Swaps in a nanobody against the signal recognition particle 19 kDa protein

The target is the signal recognition particle 19 kDa protein from Thermocladium.

Target sequence: MRGLMRRNRLIVWRVNLAAIPRRRGRAVPKNLAIKDPSLEEIANAMRRLGLEPETHPEKRYPSLWFDESVNGYVSAVKSEDVKRRRILIEIARIIKTSREAEARS

Starting nanobody, numbered sequentially along the chain: QVQLVESGGGLAQAGGSLRLSCAASGRTDIPYLVAWFRQPPGKEREFVAAGRVFSGRTYYADSVKGRFTISRDNAKNTVYLQMNSLKPEDTAVYYCAAQEVVGGLGAESFDYWGQGTQVTVSS

The two are predicted to dock like this:
Amino acid sequence: MRGLMRRNRLIVWRVNLAAIPRRRGRAVPKNLAIKDPSLEEIANAMRRLGLEPETHPEKRYPSLWFDESVNGYVSAVKSEDVKRRRILIEIARIIKTSREAEARS
Amino acid sequence: QVQLVESGGGLAQAGGSLRLSCAASGRTDIPYLVAWFRQPPGKEREFVAAGRVFSGRTYYADSVKGRFTISRDNAKNTVYLQMNSLKPEDTAVYYCAAQEVVGGLGAESFDYWGQGTQVTVSS
């Protein structure tokens, strides 16, 4: 089963959801991007989606053009039937909705 | 809104097999948790099996573990319940149910329900 475990593991970096240019690691549409997303927000969104997140706060995003600050990722096992992009979009939506609800309260 | 339609119920003999289908329509995306419940004659509705869409993790009631298998086909937007080694006690109306946001496995946690399909197992 070569590569099967890699296809089944989702890795979401903070930069993947961040309000930054795509060349710097954003992986969601700009209108869904989150200003300074936290690992805990990502993990909470994953739990609401029925995933079991594992947080890795000290890992660095691999890029020479990125030499600072937005470190860390959250990982979870995902079904091979579901695309990573679909899950990233849902995570971003949950975080935006949660932040909007907090701002109104 | 998600509409759920069960099919595949019917008559089986003890030891036999049936495969139930739950087709989802309305929304193009599958709800995050899909489950099967059943209501035996004269009894309360009880949990049978569930599958988390994004993780692929499955859950089974003790009474069906090893005999029933939940699975899915994303292309058909359909969830299946394969029922093997059927027993007369499995006679019930089987319901498909779904949650958009994953919560508990109790019936009260499910937002959408199908109409049910009858399964009858004779001795």

Every structure and every binding effect described here was computed, and none was measured.

If R52->E and S55->D were made together, binding of this binder to the target would probably be compromised. Both residues sit in CDR2 of the binder, and in the start each side chain hydrogen-bonds to the backbone of the target's G50, with S55 also resting against L51. The variant gives no reliable pose, so the new contacts can't be read. One plausible reason is charge: two acids now sit in a loop that also faces the target's own acid, E52. The start remains the current lead.

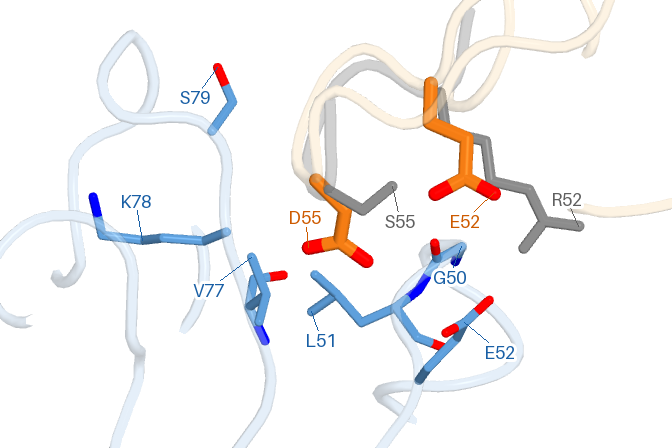
The binder's R52->E and S55->D swaps, with target residues G50, L51, E52, V77, K78 and S79. Here and below, any dashes link polar atoms that lie close in one sampled model; the text follows the consensus of the predictions, so the two can differ.

It seems that the G56->D, A107->P variant binds the target less strongly than the current lead. G56, in CDR2, only grazes the target's S79, and A107, in CDR3, has no lasting contact with the target at all. Neither new residue is placed with confidence. The contacts don't explain the drop, and the two swaps can't be separated. Neither is kept.

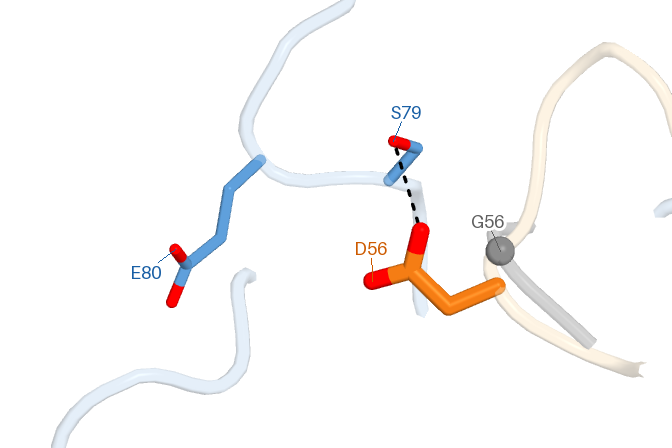
The binder's G56->D swap, with target residues S79 and E80.

By the model's reckoning, the Y32->M, F54->G variant is a weaker binder than the current lead. Y32, in CDR1, lies against the target's L49 and hydrogen-bonds to E90. F54, in CDR2, covers L49, L51, V82, R86, I87 and E90, and its backbone pairs with that of S79. The model can't settle on a pose for the variant. Glycine has no side chain to cover that largely greasy patch, which probably hurts, though the methionine may contribute too. The lead is unchanged.

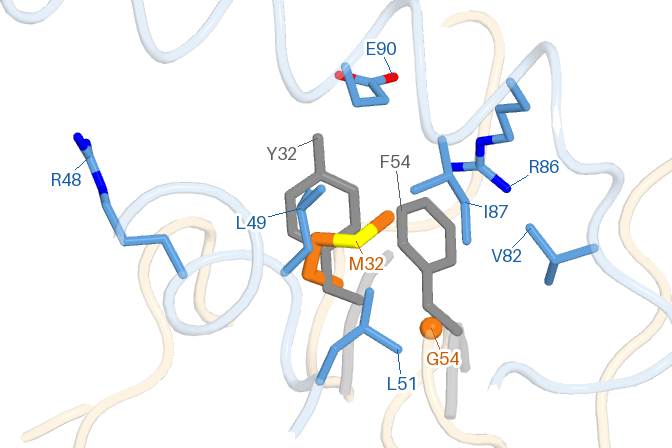
The binder's Y32->M and F54->G swaps, with target residues R48, L49, L51, V82, R86, I87 and E90.

If S55->G were made, binding of this binder to the target would probably be compromised. This swap stands alone, so the predicted loss belongs to position 55. The serine side chain hydrogen-bonds to the backbone of the target's G50 and touches L51; glycine has no side chain to do either, which is the likely reason. The variant's own pose is too uncertain to confirm it. Serine stays.

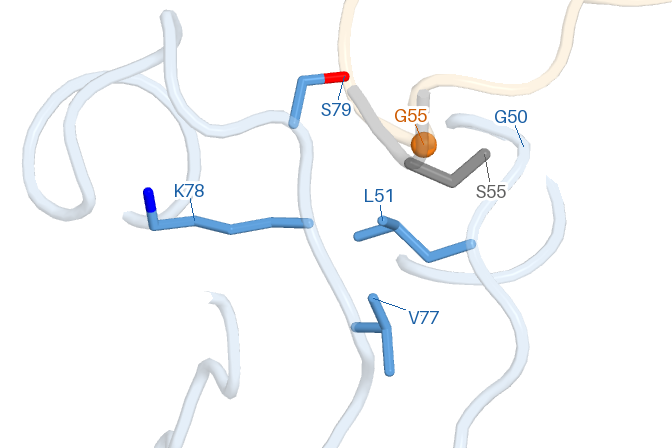
The binder's S55->G swap, with target residues G50, L51, V77, K78 and S79.

It seems that the Y32->A variant binds the target far more strongly than the current lead. Again a single swap, in CDR1. The tyrosine's hydrogen bond to the target's E90 is gone, but the alanine still rests on L49. Nearby, the binder's D29 gains a salt bridge with R93 and I30 now sits against R86, while F54 lets go of R86. The smaller side chain may simply leave its neighbours more room. Y32->A is carried forward, and this variant becomes the current lead.

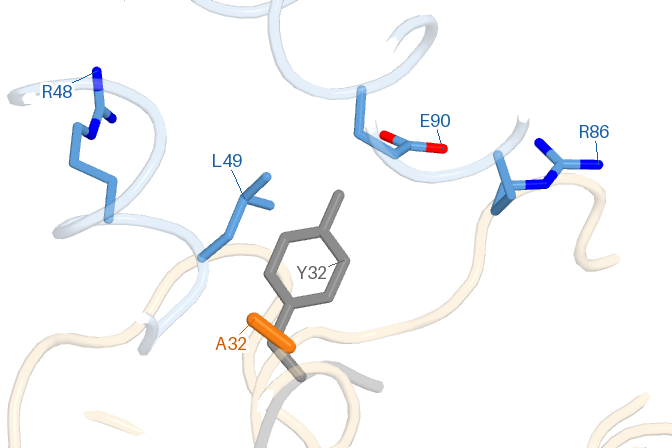
The binder's Y32->A swap, with target residues R48, L49, R86 and E90.

By the model's reckoning, the T28->Q, F54->W variant is a far weaker binder than the current lead. T28, in CDR1, has only a glancing contact with the target's R86, and glutamine has nothing lasting. W54 keeps everything F54 touched, L49, L51, V82 and I87, and adds R86 and E90. So a longer contact list doesn't mean stronger predicted binding. The whole pose shifts, though, and D29 loses its salt bridge with R93; tryptophan's extra bulk may be to blame. Neither swap is kept.

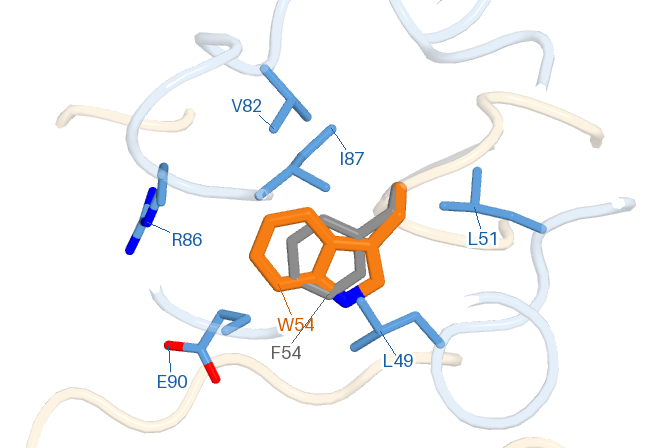
The binder's F54->W swap, with target residues L49, L51, V82, R86, I87 and E90.

If V53->D and V101->Q were made together, binding of this binder to the target would probably be badly compromised. V53, in CDR2, lies loosely near the target's S79 and V82, and V101, in CDR3, leans on R48. No trustworthy pose comes back for the variant. A charged aspartate is a poor neighbour for the greasy V82, which may be part of the reason, but the pair can't be split here. The lead stands.

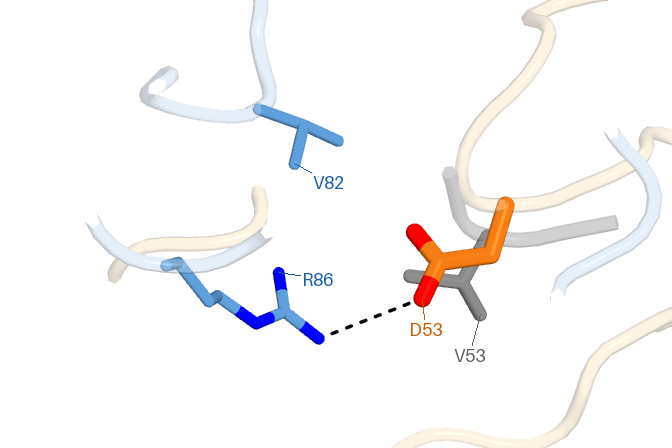
The binder's V53->D swap, with target residues V82 and R86.

It seems that the I30->N variant binds the target about as strongly as the current lead. I30, in CDR1, sits against the target's R86, and asparagine keeps only a faint touch there. Losing most of this contact costs nothing noticeable in the prediction, so it probably contributes little. With no gain to bank, the isoleucine stays.

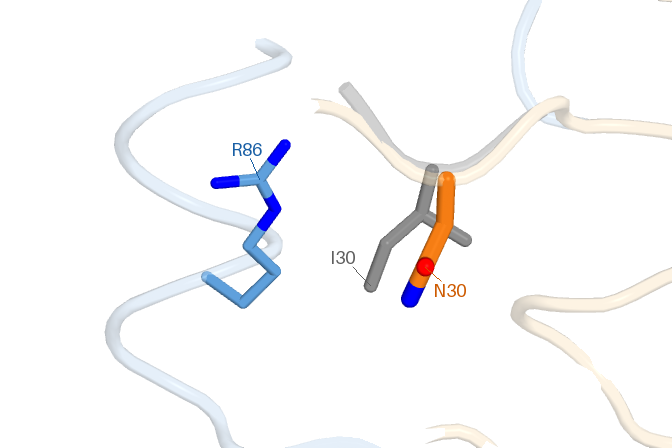
The binder's I30->N swap, with target residue R86.

By the model's reckoning, the A32->G, F54->L variant is a far weaker binder than the current lead. At 32, glycine hardly reaches the target's L49, which alanine covers. At 54, leucine keeps L49, L51 and V82 and the backbone pairing with S79, but drops I87. The pose moves as well: R52 comes off G50, and V102 loses its backbone hydrogen bond with R48. Both swaps remove side-chain bulk from the interface, which probably matters, but their shares are unknown. Neither goes forward.

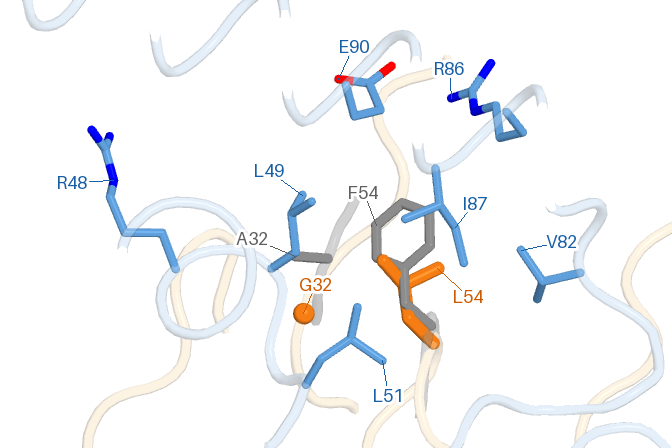
The binder's A32->G and F54->L swaps, with target residues R48, L49, L51, V82, R86, I87 and E90.

If D29->Q and V101->Q were made together, binding of this binder to the target would probably be improved. D29, in CDR1, has a salt bridge with the target's R93 but also sits close to E90, which carries the same charge. The neutral Q29 gives up both the attraction and the repulsion and stays only loosely near the two. In CDR3, Q101 still lies against R48, as the valine did. Relief from the clash with E90 may help, but credit can't be divided. Both swaps are carried forward in the new lead.

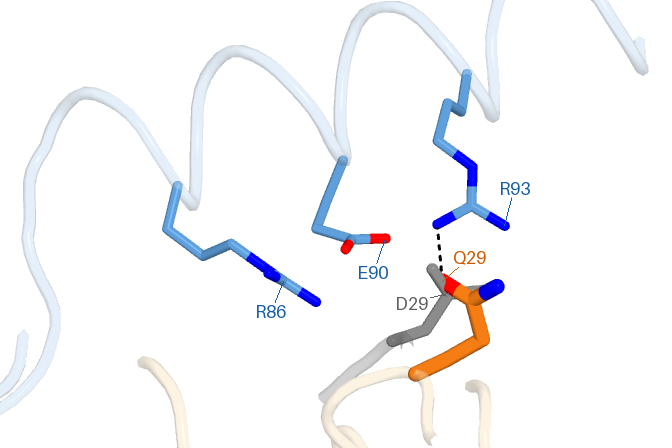
The binder's D29->Q swap, with target residues R86, E90 and R93.

It seems that the G56->D, Q101->L variant binds the target about as strongly as the current lead. D56 now hydrogen-bonds to the target's S79, where glycine made only slight contact, and L101 touches I94 as well as R48. S55 regains its side-chain hydrogen bond to the backbone of G50 but loses its backbone pairing with S79. These gains and losses may roughly cancel. The lead keeps G56 and Q101.

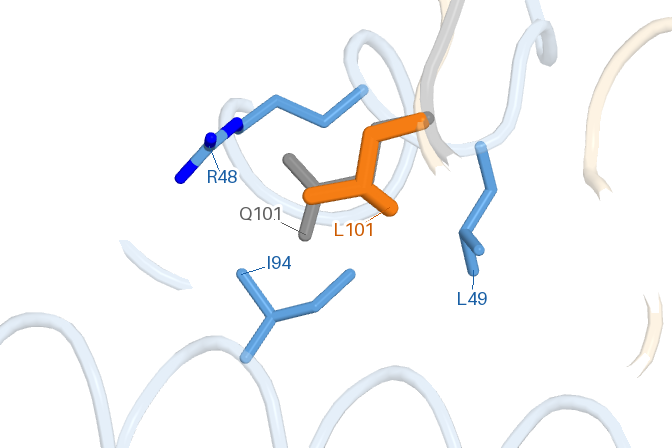
The binder's Q101->L swap, with target residues R48, L49 and I94.

By the model's reckoning, the F54->Q, V102->N variant is a far weaker binder than the current lead. In the lead, F54 covers the target's L49, L51, V82, I87 and E90, while V102, in CDR3, pairs backbone to backbone with R48 and rests on G50. The variant's pose can't be trusted. Glutamine is polar where the surroundings are mostly greasy, a likely handicap, though V102->N may share the blame. Both are dropped.

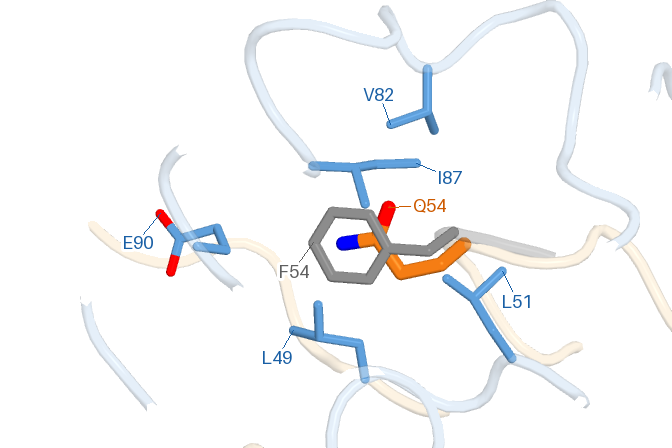
The binder's F54->Q swap, with target residues L49, L51, V82, I87 and E90.

If R52->D and Q101->N were made together, binding of this binder to the target would probably be badly compromised. The arginine's hydrogen bond to the backbone of the target's G50 disappears, and D52 only brushes that residue. N101 still touches R48. Elsewhere, the binder's R57 ends up near the target's R7, a pairing of like charges that may add to the loss. The lead keeps R52 and Q101.

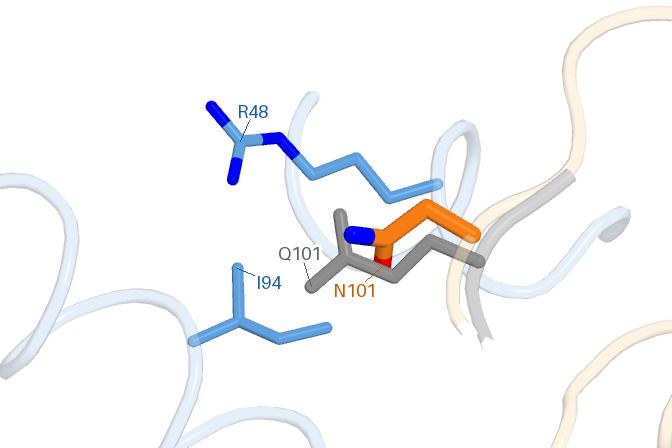
The binder's Q101->N swap, with target residues R48 and I94.

It seems that the G56->D, Q101->N variant binds the target less strongly than the current lead. D56 again hydrogen-bonds to the target's S79, but now sits near D81, an unfavourable match of negative charges that may explain part of the drop. S55 loses its backbone pairing with S79, and N101 holds on to R48. With D56 present in both, asparagine at 101 fares worse than leucine did. Neither swap is kept.

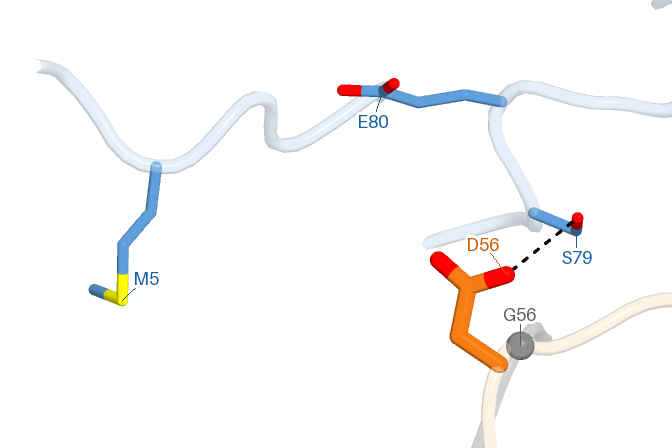
The binder's G56->D swap, with target residues M5, S79 and E80.

By the model's reckoning, the I30->V, F54->L variant is a far weaker binder than the current lead. V30 has no lasting contact with the target, where I30 sat against R86. L54 keeps L49, L51, V82 and the backbone pairing with S79, but loses I87 and E90. Since I30->N made little difference in an earlier lead, the smaller, non-aromatic leucine is the likelier culprit. The lead is unchanged.

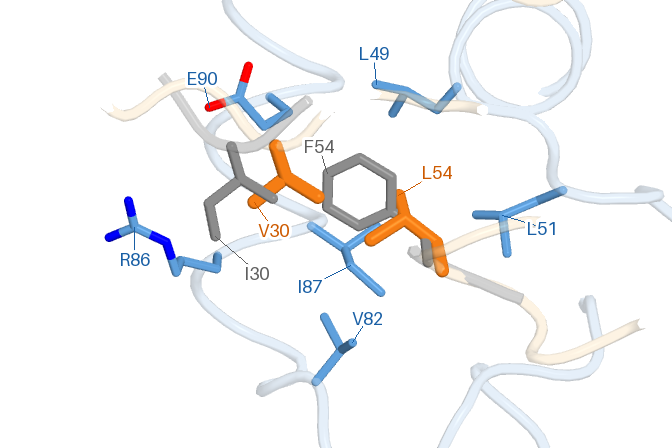
The binder's I30->V and F54->L swaps, with target residues L49, L51, V82, R86, I87 and E90.

If Q29->S and S55->P were made together, binding of this binder to the target would probably be badly compromised. Q29 is only loosely near the target's E90 and R93, so there is little there to lose. S55 pairs backbone to backbone with S79, and proline, with its constrained backbone, may not keep that up. No dependable pose exists to check this. Both originals stay.

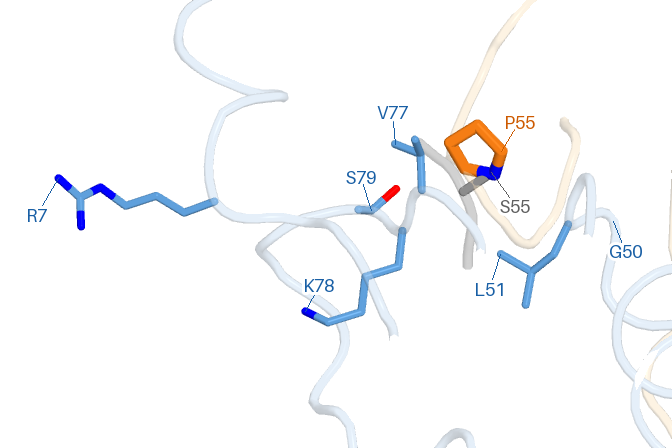
The binder's S55->P swap, with target residues R7, G50, L51, V77, K78 and S79.

It seems that the R52->L, R57->K variant binds the target more strongly than the current lead. L52 gives up the arginine's hydrogen bond to the backbone of the target's G50 and merely skims that residue. K57, also in CDR2, keeps the salt bridge with the target's E52, as expected when one positive side chain replaces another. The contacts don't show where the gain comes from, and the swaps aren't separated. Both are carried forward in the new lead.

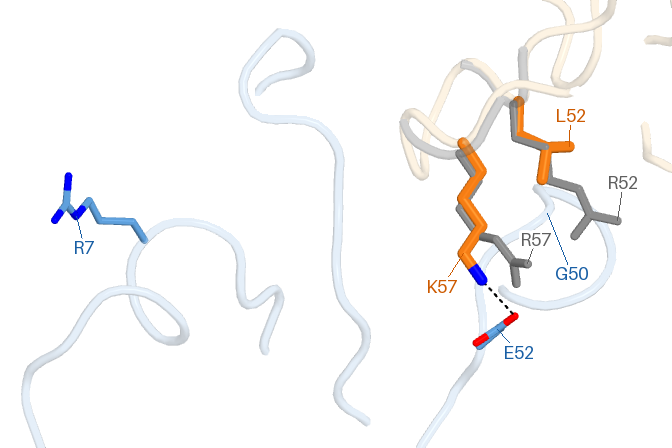
The binder's R52->L and R57->K swaps, with target residues R7, G50 and E52.

By the model's reckoning, the L52->M, F54->L variant is a far weaker binder than the current lead. M52 skims the target's G50 just as L52 does. L54 holds L49, L51, I87 and the backbone pairing with S79, but loses V82 and E90, and S55 drops its own backbone pairing with S79. The reduced cover from leucine is the likelier reason. Neither swap is kept.

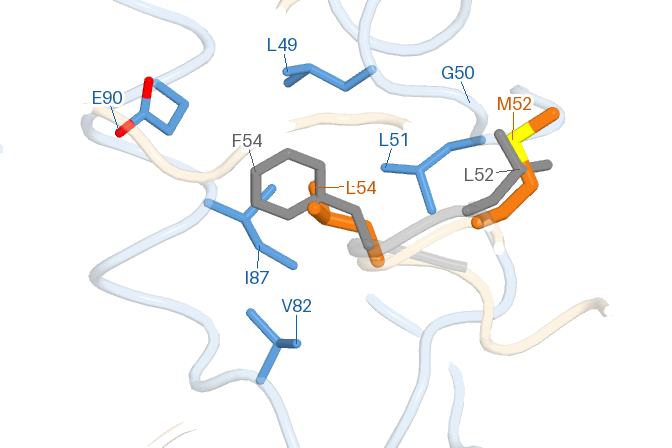
The binder's L52->M and F54->L swaps, with target residues L49, G50, L51, V82, I87 and E90.

The overall best is therefore the start with D29->Q, Y32->A, R52->L, R57->K and V101->Q, and it is predicted to bind far more strongly than the start.

Final nanobody: QVQLVESGGGLAQAGGSLRLSCAASGRTQIPALVAWFRQPPGKEREFVAAGLVFSGKTYYADSVKGRFTISRDNAKNTVYLQMNSLKPEDTAVYYCAAQEQVGGLGAESFDYWGQGTQVTVSS

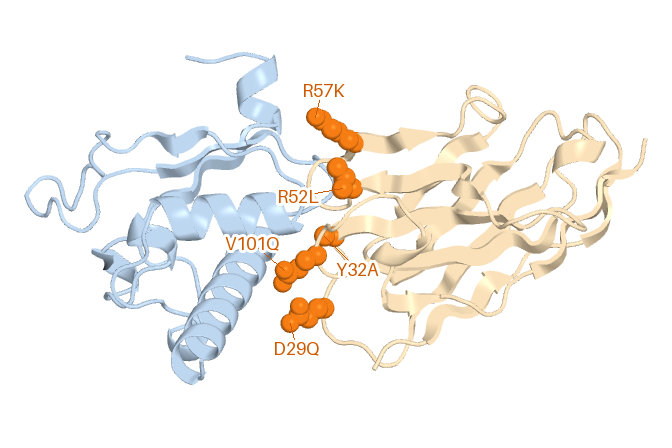
The whole final complex, with the target in pale blue, the binder in pale orange and the side chains that differ from the start as orange spheres.

What this target wants from a binder, as far as the predictions go, is above all a phenylalanine at 54, set among the target's L49, L51, V82, I87 and E90. Glycine, glutamine, leucine and tryptophan there all coincide with losses, though always alongside another swap. Position 32 favors a small side chain that still touches L49: alanine clearly beats tyrosine, while glycine was seen only in a losing pair. Position 55 favors serine; glycine alone weakens predicted binding, and aspartate and proline appear only in weaker pairs.

Position 57 should stay positive to meet the target's E52, and lysine does this well. At 52 the arginine's hydrogen bond seems dispensable, since leucine sits in the best design, but both acids tried there went with losses. Position 101 should lie along R48; glutamine and leucine look suitable, asparagine less so. Position 29 appears to do without its negative charge near E90, and 30 tolerates change. The predictions give no reason to put aspartate at 56, and they advise caution with it at 53, where it was tried only once and in company.